The target is a TetR family transcriptional regulator from Shimazuella, or possibly one domain of it: MNATFLAIDSQKQQQILNAAMEEFTRKGYKLASTNQIVQVAGISKGLLFHYFTNKKGLFLFLYDYCLNVVLDDFFGQIDYEQQDILLRLREILLIKFQLISKYPLIFDFLIKADAEDSLDIREDLNSRNQAIIQESYKKMFAAIDESLFRPDIDIEKAKHIAMWTIKGFSRQLKGGDKQKKIAEPFDDKILKELNGYLDTLKKILYS

We start from this 71-residue minibinder: MDSRDDLFSLVDEAYEKFRSKFGFSPKWFDFLAKLAKLVENNPDITYEEVERMLDEFYDAFERSHFRIFRR

The site combines the target's N-terminal stretch, including Met1, Ala3, Leu6 and Ala7, with a helical face running from Phe61 to Asp72. The binder meets it with its first two helices and the loop between them. None of these binders has been made or tested, so every structure and binding effect you hear about is computed. Each round changes the parent, meaning the leading design at that moment.

We begin with alanine in place of Asp12, valine in place of Tyr15, threonine in place of Asp30 and phenylalanine in place of Ala33. If these are introduced, the predicted verdict is a large impairment, with no reliable pose. In the parent, Asp12, Tyr15 and Asp30 hydrogen-bond to the target's N-terminal backbone, Asp64 and Asn68, respectively. All three partners change at once, so we cannot single out a cause.

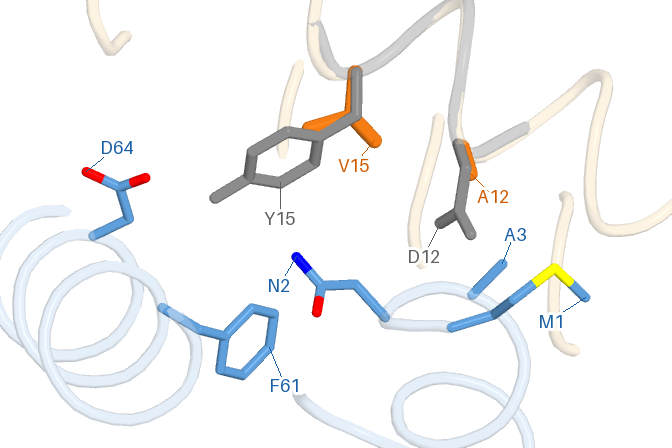
Alanine in place of Asp12 and valine in place of Tyr15, laid onto the parent's pose by target Met1, Asn2, Ala3, Phe61 and Asp64, with old side chains gray, new ones orange and target residues blue. In every panel, a dashed line is a polar contact in that particular model; the discussion ignores those that don't recur across predictions.

Lysine in place of Ala33, in the second helix, makes predicted binding weaker. Alanine only grazes the target's Leu6, while lysine rests against it. More contact need not help, and a charged group may be a poor neighbor for this hydrophobic residue.

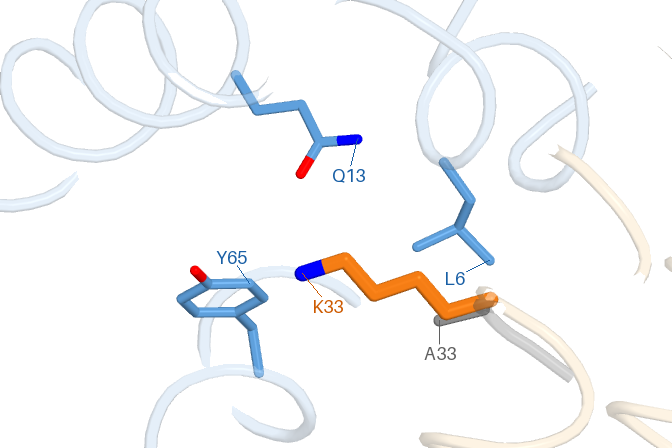
Lysine in place of Ala33, with target Leu6, Gln13 and Tyr65.

When introduced one turn along, leucine in place of Lys37 impairs modelled binding. Lysine lies against the target's Ala7, which leucine hardly reaches. The binder's Ala36 also loses the target's Leu6, although its Arg19 gains contact with target Arg128. The shorter, branched side chain seems to cover this patch less well.

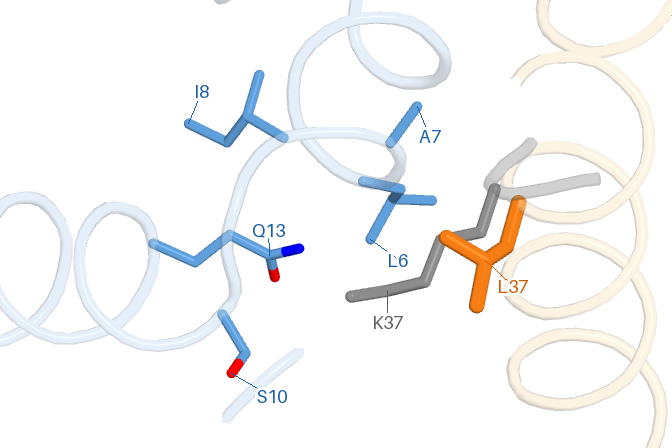
Leucine in place of Lys37, with target Leu6, Ala7 and Ser10.

If we put asparagine in place of Pro26, early in the second helix, the prediction is an impairment. Proline sits against the target's Leu71 and Asp72, and asparagine shifts to Asn68 and Leu71. Binder Tyr15 and Leu32 pick up target Met1, but Asp12 loses Met1 and its bond to the Asn2 backbone, and Phe29 loses target Phe61. A small polar residue here apparently seats the binder less well.

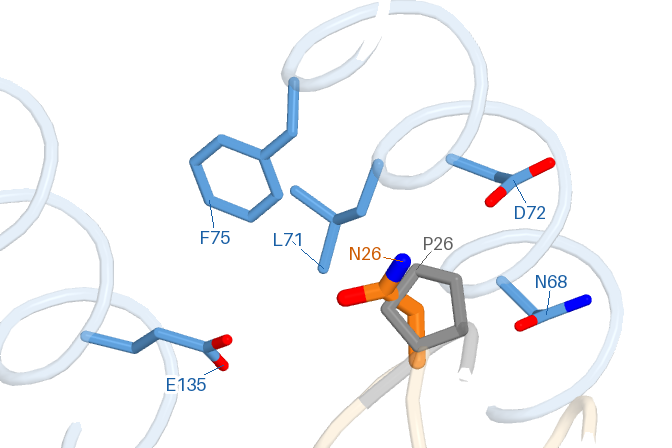
Asparagine in place of Pro26, with target Asn68, Leu71 and Asp72.

Now take alanine in place of Asp12, aspartate in place of Tyr15, lysine in place of Arg19 and isoleucine in place of Ala36. Together they make predicted binding much weaker, and the model cannot settle on a pose. Aspartate would bring a negative charge toward the target's Asp64, and isoleucine could crowd the spot where Ala36 meets target Ala3, Leu6 and Ala7. Neither suspicion is tested separately.

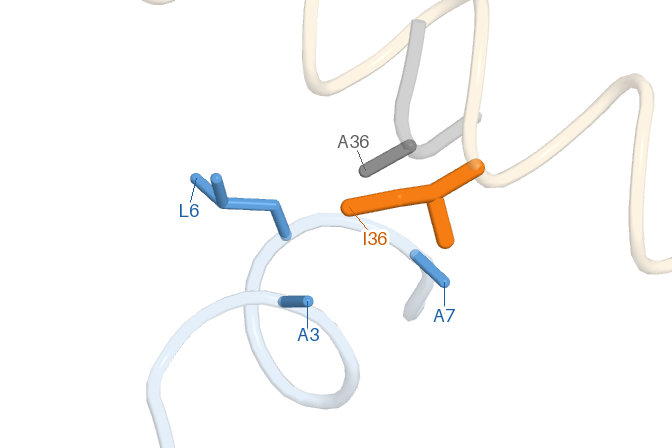
Isoleucine in place of Ala36, with target Ala3, Leu6 and Ala7.

When introduced into the first helix, threonine in place of Asp12 improves predicted binding, and this becomes the parent. Aspartate touches the target's Met1 and Ala3 and hydrogen-bonds to the backbone of Asn2 and Ala3. Threonine keeps just the Ala3 bond, while binder Tyr15 gains target Met1 and Arg19 gains target Arg128. A neutral hydroxyl may satisfy that backbone without the cost of partly burying a charge.

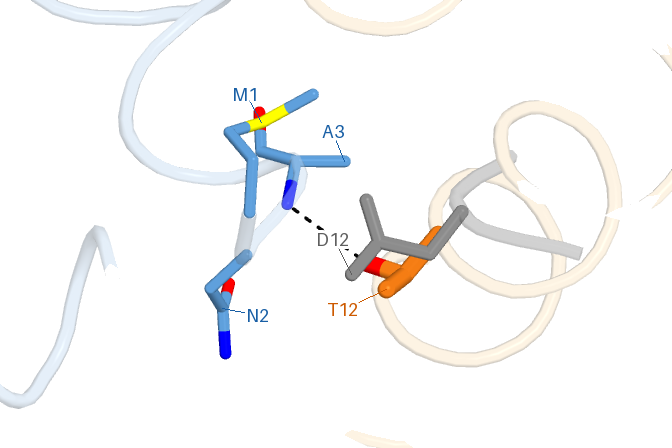
Threonine in place of Asp12, with target Met1, Asn2 and Ala3.

If isoleucine goes in place of Thr12, the computed verdict is a large impairment, with no dependable pose. Both side chains are beta-branched, but isoleucine is larger and has no hydroxyl to offer the target's Ala3 backbone. This lone swap suggests that the hydrogen bond, the compact size or both matter greatly.

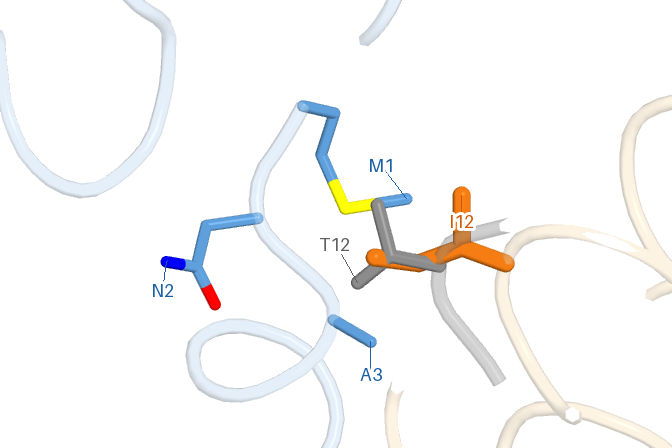
Isoleucine in place of Thr12, with target Met1, Asn2 and Ala3.

Leucine in place of Phe8, proline in place of Arg19, lysine in place of Asp30 and methionine in place of Ala36 make predicted binding far weaker. No trustworthy pose emerges. We give up the ring that covers the target's Ala3, Thr4 and Ala7, lose Asp30's bond to target Asn68, and add bulk beside target Leu6. Proline could also disrupt the first helix, so there are several candidate causes.

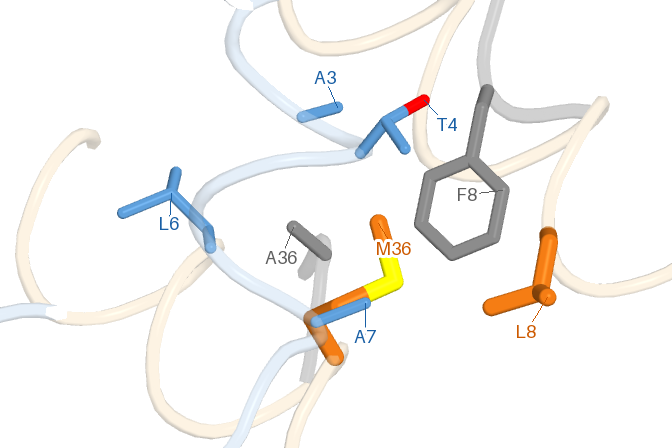
Methionine in place of Ala36 and leucine in place of Phe8, with target Ala3, Thr4, Leu6 and Ala7.

When introduced together, histidine in place of Phe8, asparagine in place of Thr12, alanine in place of Asp30 and tyrosine in place of Leu32 severely impair modelled binding. The placement is again uncertain. Histidine is more polar than the ring it replaces, and asparagine may not reproduce threonine's bond to the target's Ala3. Alanine cannot bond to target Asn68, and tyrosine enlarges a residue that only skims target Leu6. Their separate effects are unknown.

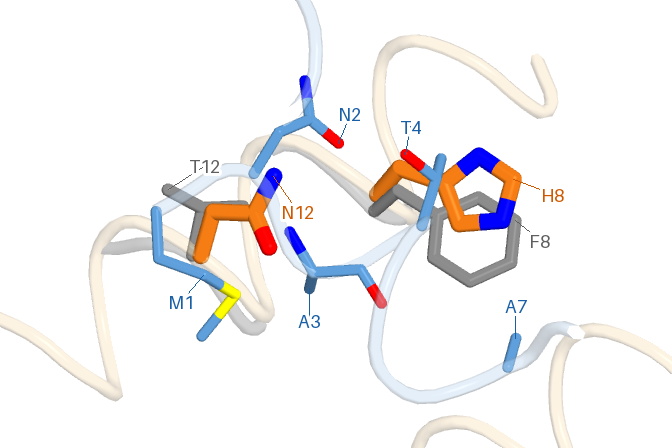
Histidine in place of Phe8 and asparagine in place of Thr12, laid onto the parent's pose by target Asn2, Ala3, Thr4 and Ala7.

If we try alanine in place of Tyr15, threonine in place of Glu16, alanine in place of Phe24 and glutamine in place of Ala36, the prediction is a large impairment, without a credible pose. In the parent, Tyr15 meets the target's Met1, Phe61 and Asp64, and the loop residue Phe24 covers target Asp64, Leu67 and Asn68. Stripping both rings plausibly removes too much surface, though the other swaps may contribute.

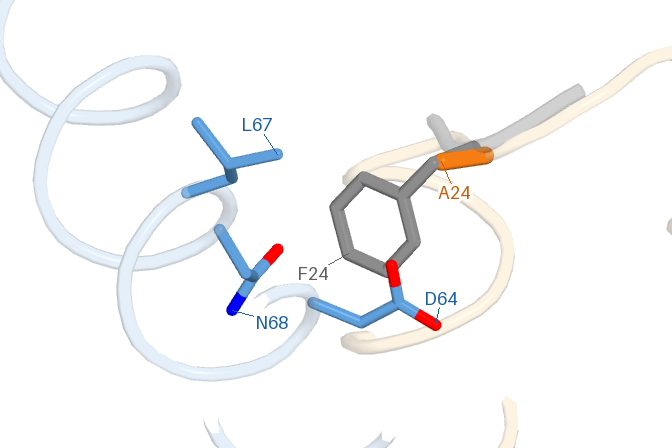
Alanine in place of Phe24, laid onto the parent's pose by target Asp64, Leu67 and Asn68.

Leucine in place of Ile45 makes predicted binding essentially no different. Neither residue at this loop position keeps in touch with the target, and binder Pro26 loses target Asp72 at no evident cost. We keep isoleucine.

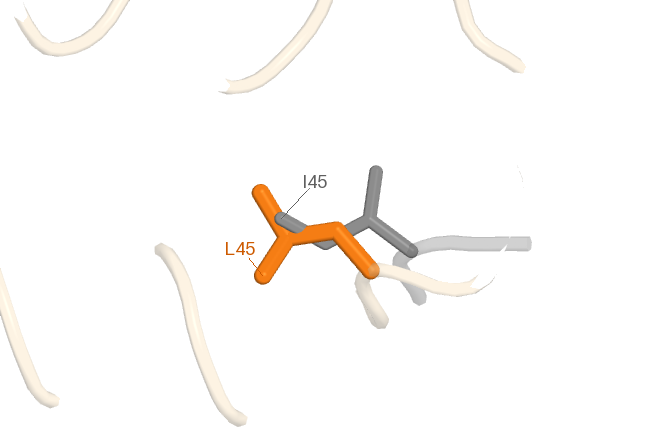
Leucine in place of Ile45, with no target residue near enough to draw.

When introduced into the third helix, histidine in place of Phe69 has no appreciable effect on modelled binding. Phenylalanine has no lasting target contact in this parent, and histidine merely brushes the target's Lys138. The position looks peripheral, and phenylalanine stays.

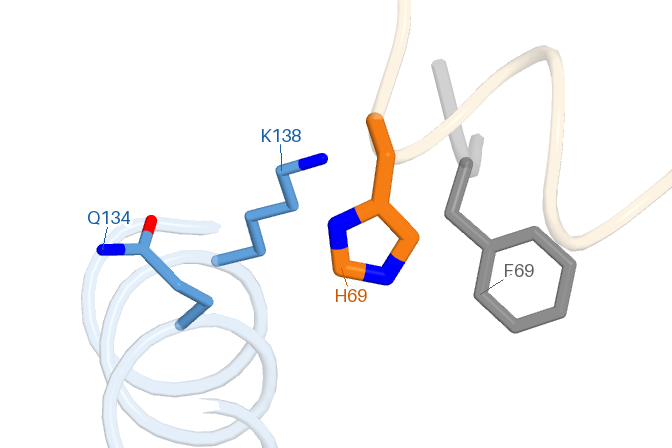
Histidine in place of Phe69, with the parent laid onto the new pose beside target Gln134 and Lys138.

If methionine is put in place of Phe29, in the second helix, the predicted verdict is a large impairment. Phenylalanine nestles against the target's Phe61, Tyr65 and Asn68, and methionine retains only Asn68. Being hydrophobic is apparently not enough here, since a flexible chain lacks the broad, flat face that suits these aromatic neighbors.

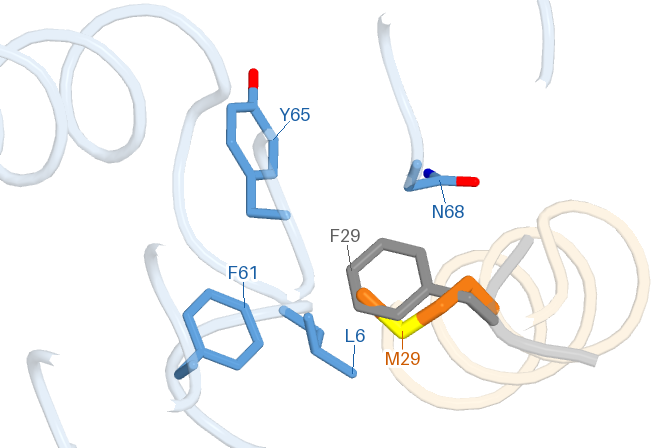
Methionine in place of Phe29, with target Leu6, Phe61, Tyr65 and Asn68.

Threonine in place of Ser25, methionine in place of Pro26, tyrosine in place of Phe29 and arginine in place of Glu51 make predicted binding much stronger. All four carry forward into the new parent. Tyr29 keeps the target's Phe61 and Tyr65 and trades Asn68 for Leu6. Met26 lies along target Asn68, Val69 and Asp72, where proline met Leu71 and Asp72. Thr25 only grazes target Asn68, and Arg51 has no steady partner on the target.

The neighbors adjust as well. Binder Glu16 bonds to the target's Met1 backbone, Phe24 exchanges target Leu67 for Tyr65, and Ala33 settles against target Leu6. Meanwhile Tyr15 loses its bond to target Asp64, and Arg19 its close contact with target Arg128. A better fit at positions 26 and 29 is a reasonable reading, but the credit belongs to the group.

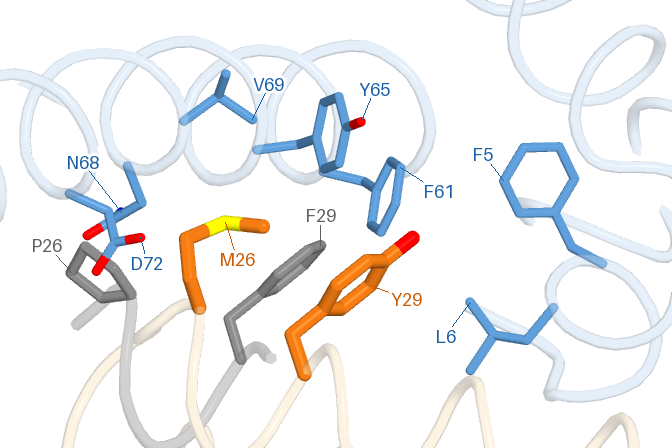
Tyrosine in place of Phe29 and methionine in place of Pro26, with target Leu6, Phe61, Tyr65, Asn68, Val69 and Asp72.

When introduced into this parent, asparagine in place of Phe8, tyrosine in place of Thr12, leucine in place of Tyr29 and isoleucine in place of Leu32 sharply impair predicted binding. The model finds no convincing pose. Removing the ring at 29 and putting bulk at 12 both echo earlier single swaps, but we also lose Phe8's cover over the target's Ala3, Thr4 and Ala7, so the blame cannot be divided.

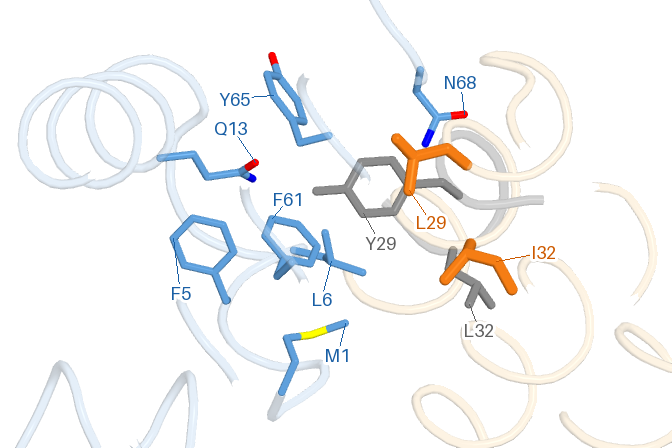
Leucine in place of Tyr29 and isoleucine in place of Leu32, with target Leu6, Phe61 and Tyr65.

If we introduce valine in place of Thr12, arginine in place of both Lys37 and Glu40, and tyrosine in place of Phe69, the computed verdict is a large impairment. Valine touches the target's Ala3 but cannot hydrogen-bond to it. Arg37 stays on target Ala7 but lacks the bond that lysine makes to target Ser10 in this parent. Arg40 gains a bond to the Ala7 backbone, and Tyr69 moves from target Glu135 to Lys138 and Lys139.

In the first helix, Val11, Tyr15 and Glu16 lose their holds on target Ala3, Phe61 and Met1, respectively. That loosening fits a role for threonine's hydroxyl, without isolating it.

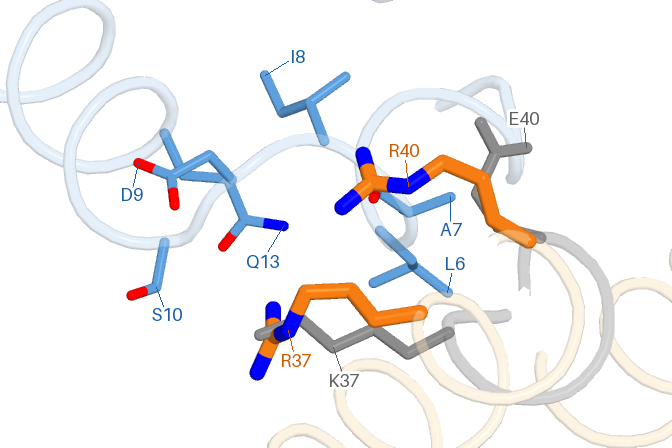
Arginine in place of both Lys37 and Glu40, with target Leu6, Ala7 and Ser10.

Leucine in place of Arg4, glutamine in place of Arg19, proline in place of Ala36 and leucine in place of Phe69 make predicted binding far weaker, leaving the pose unresolved. Arg4 only skims the target's Thr4, and glutamine should relieve the like-charge pairing with target Arg128. Proline, however, could distort the second helix where it meets target Leu6 and Ala7. That is a plausible cause, though unproven.

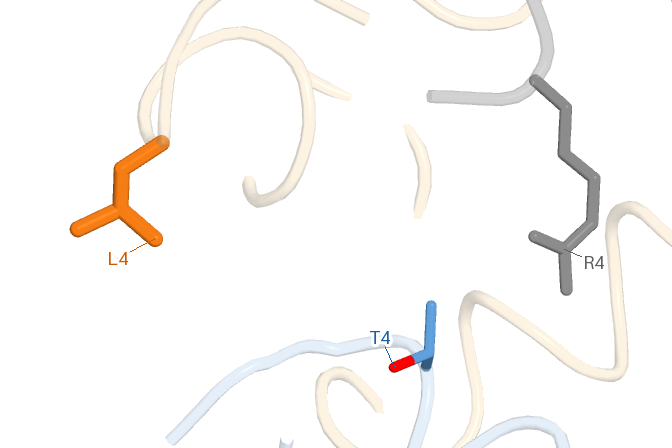
Leucine in place of Arg4, laid onto the parent's pose beside target Thr4.

So the best design overall carries Thr12, Thr25, Met26, Tyr29 and Arg51, and is predicted to bind far better than the start, with a confidently modelled interface: MDSRDDLFSLVTEAYEKFRSKFGFTMKWYDFLAKLAKLVENNPDITYEEVRRMLDEFYDAFERSHFRIFRR

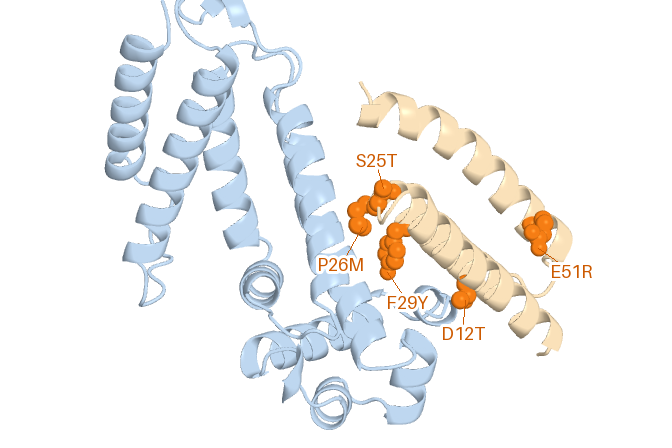
The whole final complex, with the target pale blue, the binder pale orange and side chains that differ from the start as orange spheres.

What does this target want? The predictions most clearly favor a small, neutral hydrogen-bonding residue at binder position 12, with threonine addressing the target's Ala3 backbone, and an aromatic ring at 29 against target Phe61 and Tyr65. They prefer lysine to leucine at 37, beside target Ala7 and Ser10, and alanine to lysine at 33, against target Leu6.

With evidence only from grouped swaps, they also favor methionine at 26 along the target's helix, a small residue at 36, and the rings of Phe8, Tyr15 and Phe24. Val11, Glu16 and Glu40 round out the binder's hold on the target's N-terminal stretch, while positions 45 and 69 tolerate the single swaps tried. The predictions argue against a purely hydrophobic residue at 12, a nonaromatic one at 29 and asparagine at 26, and, more tentatively, against bulk at 36 or proline in the middle of either contacting helix.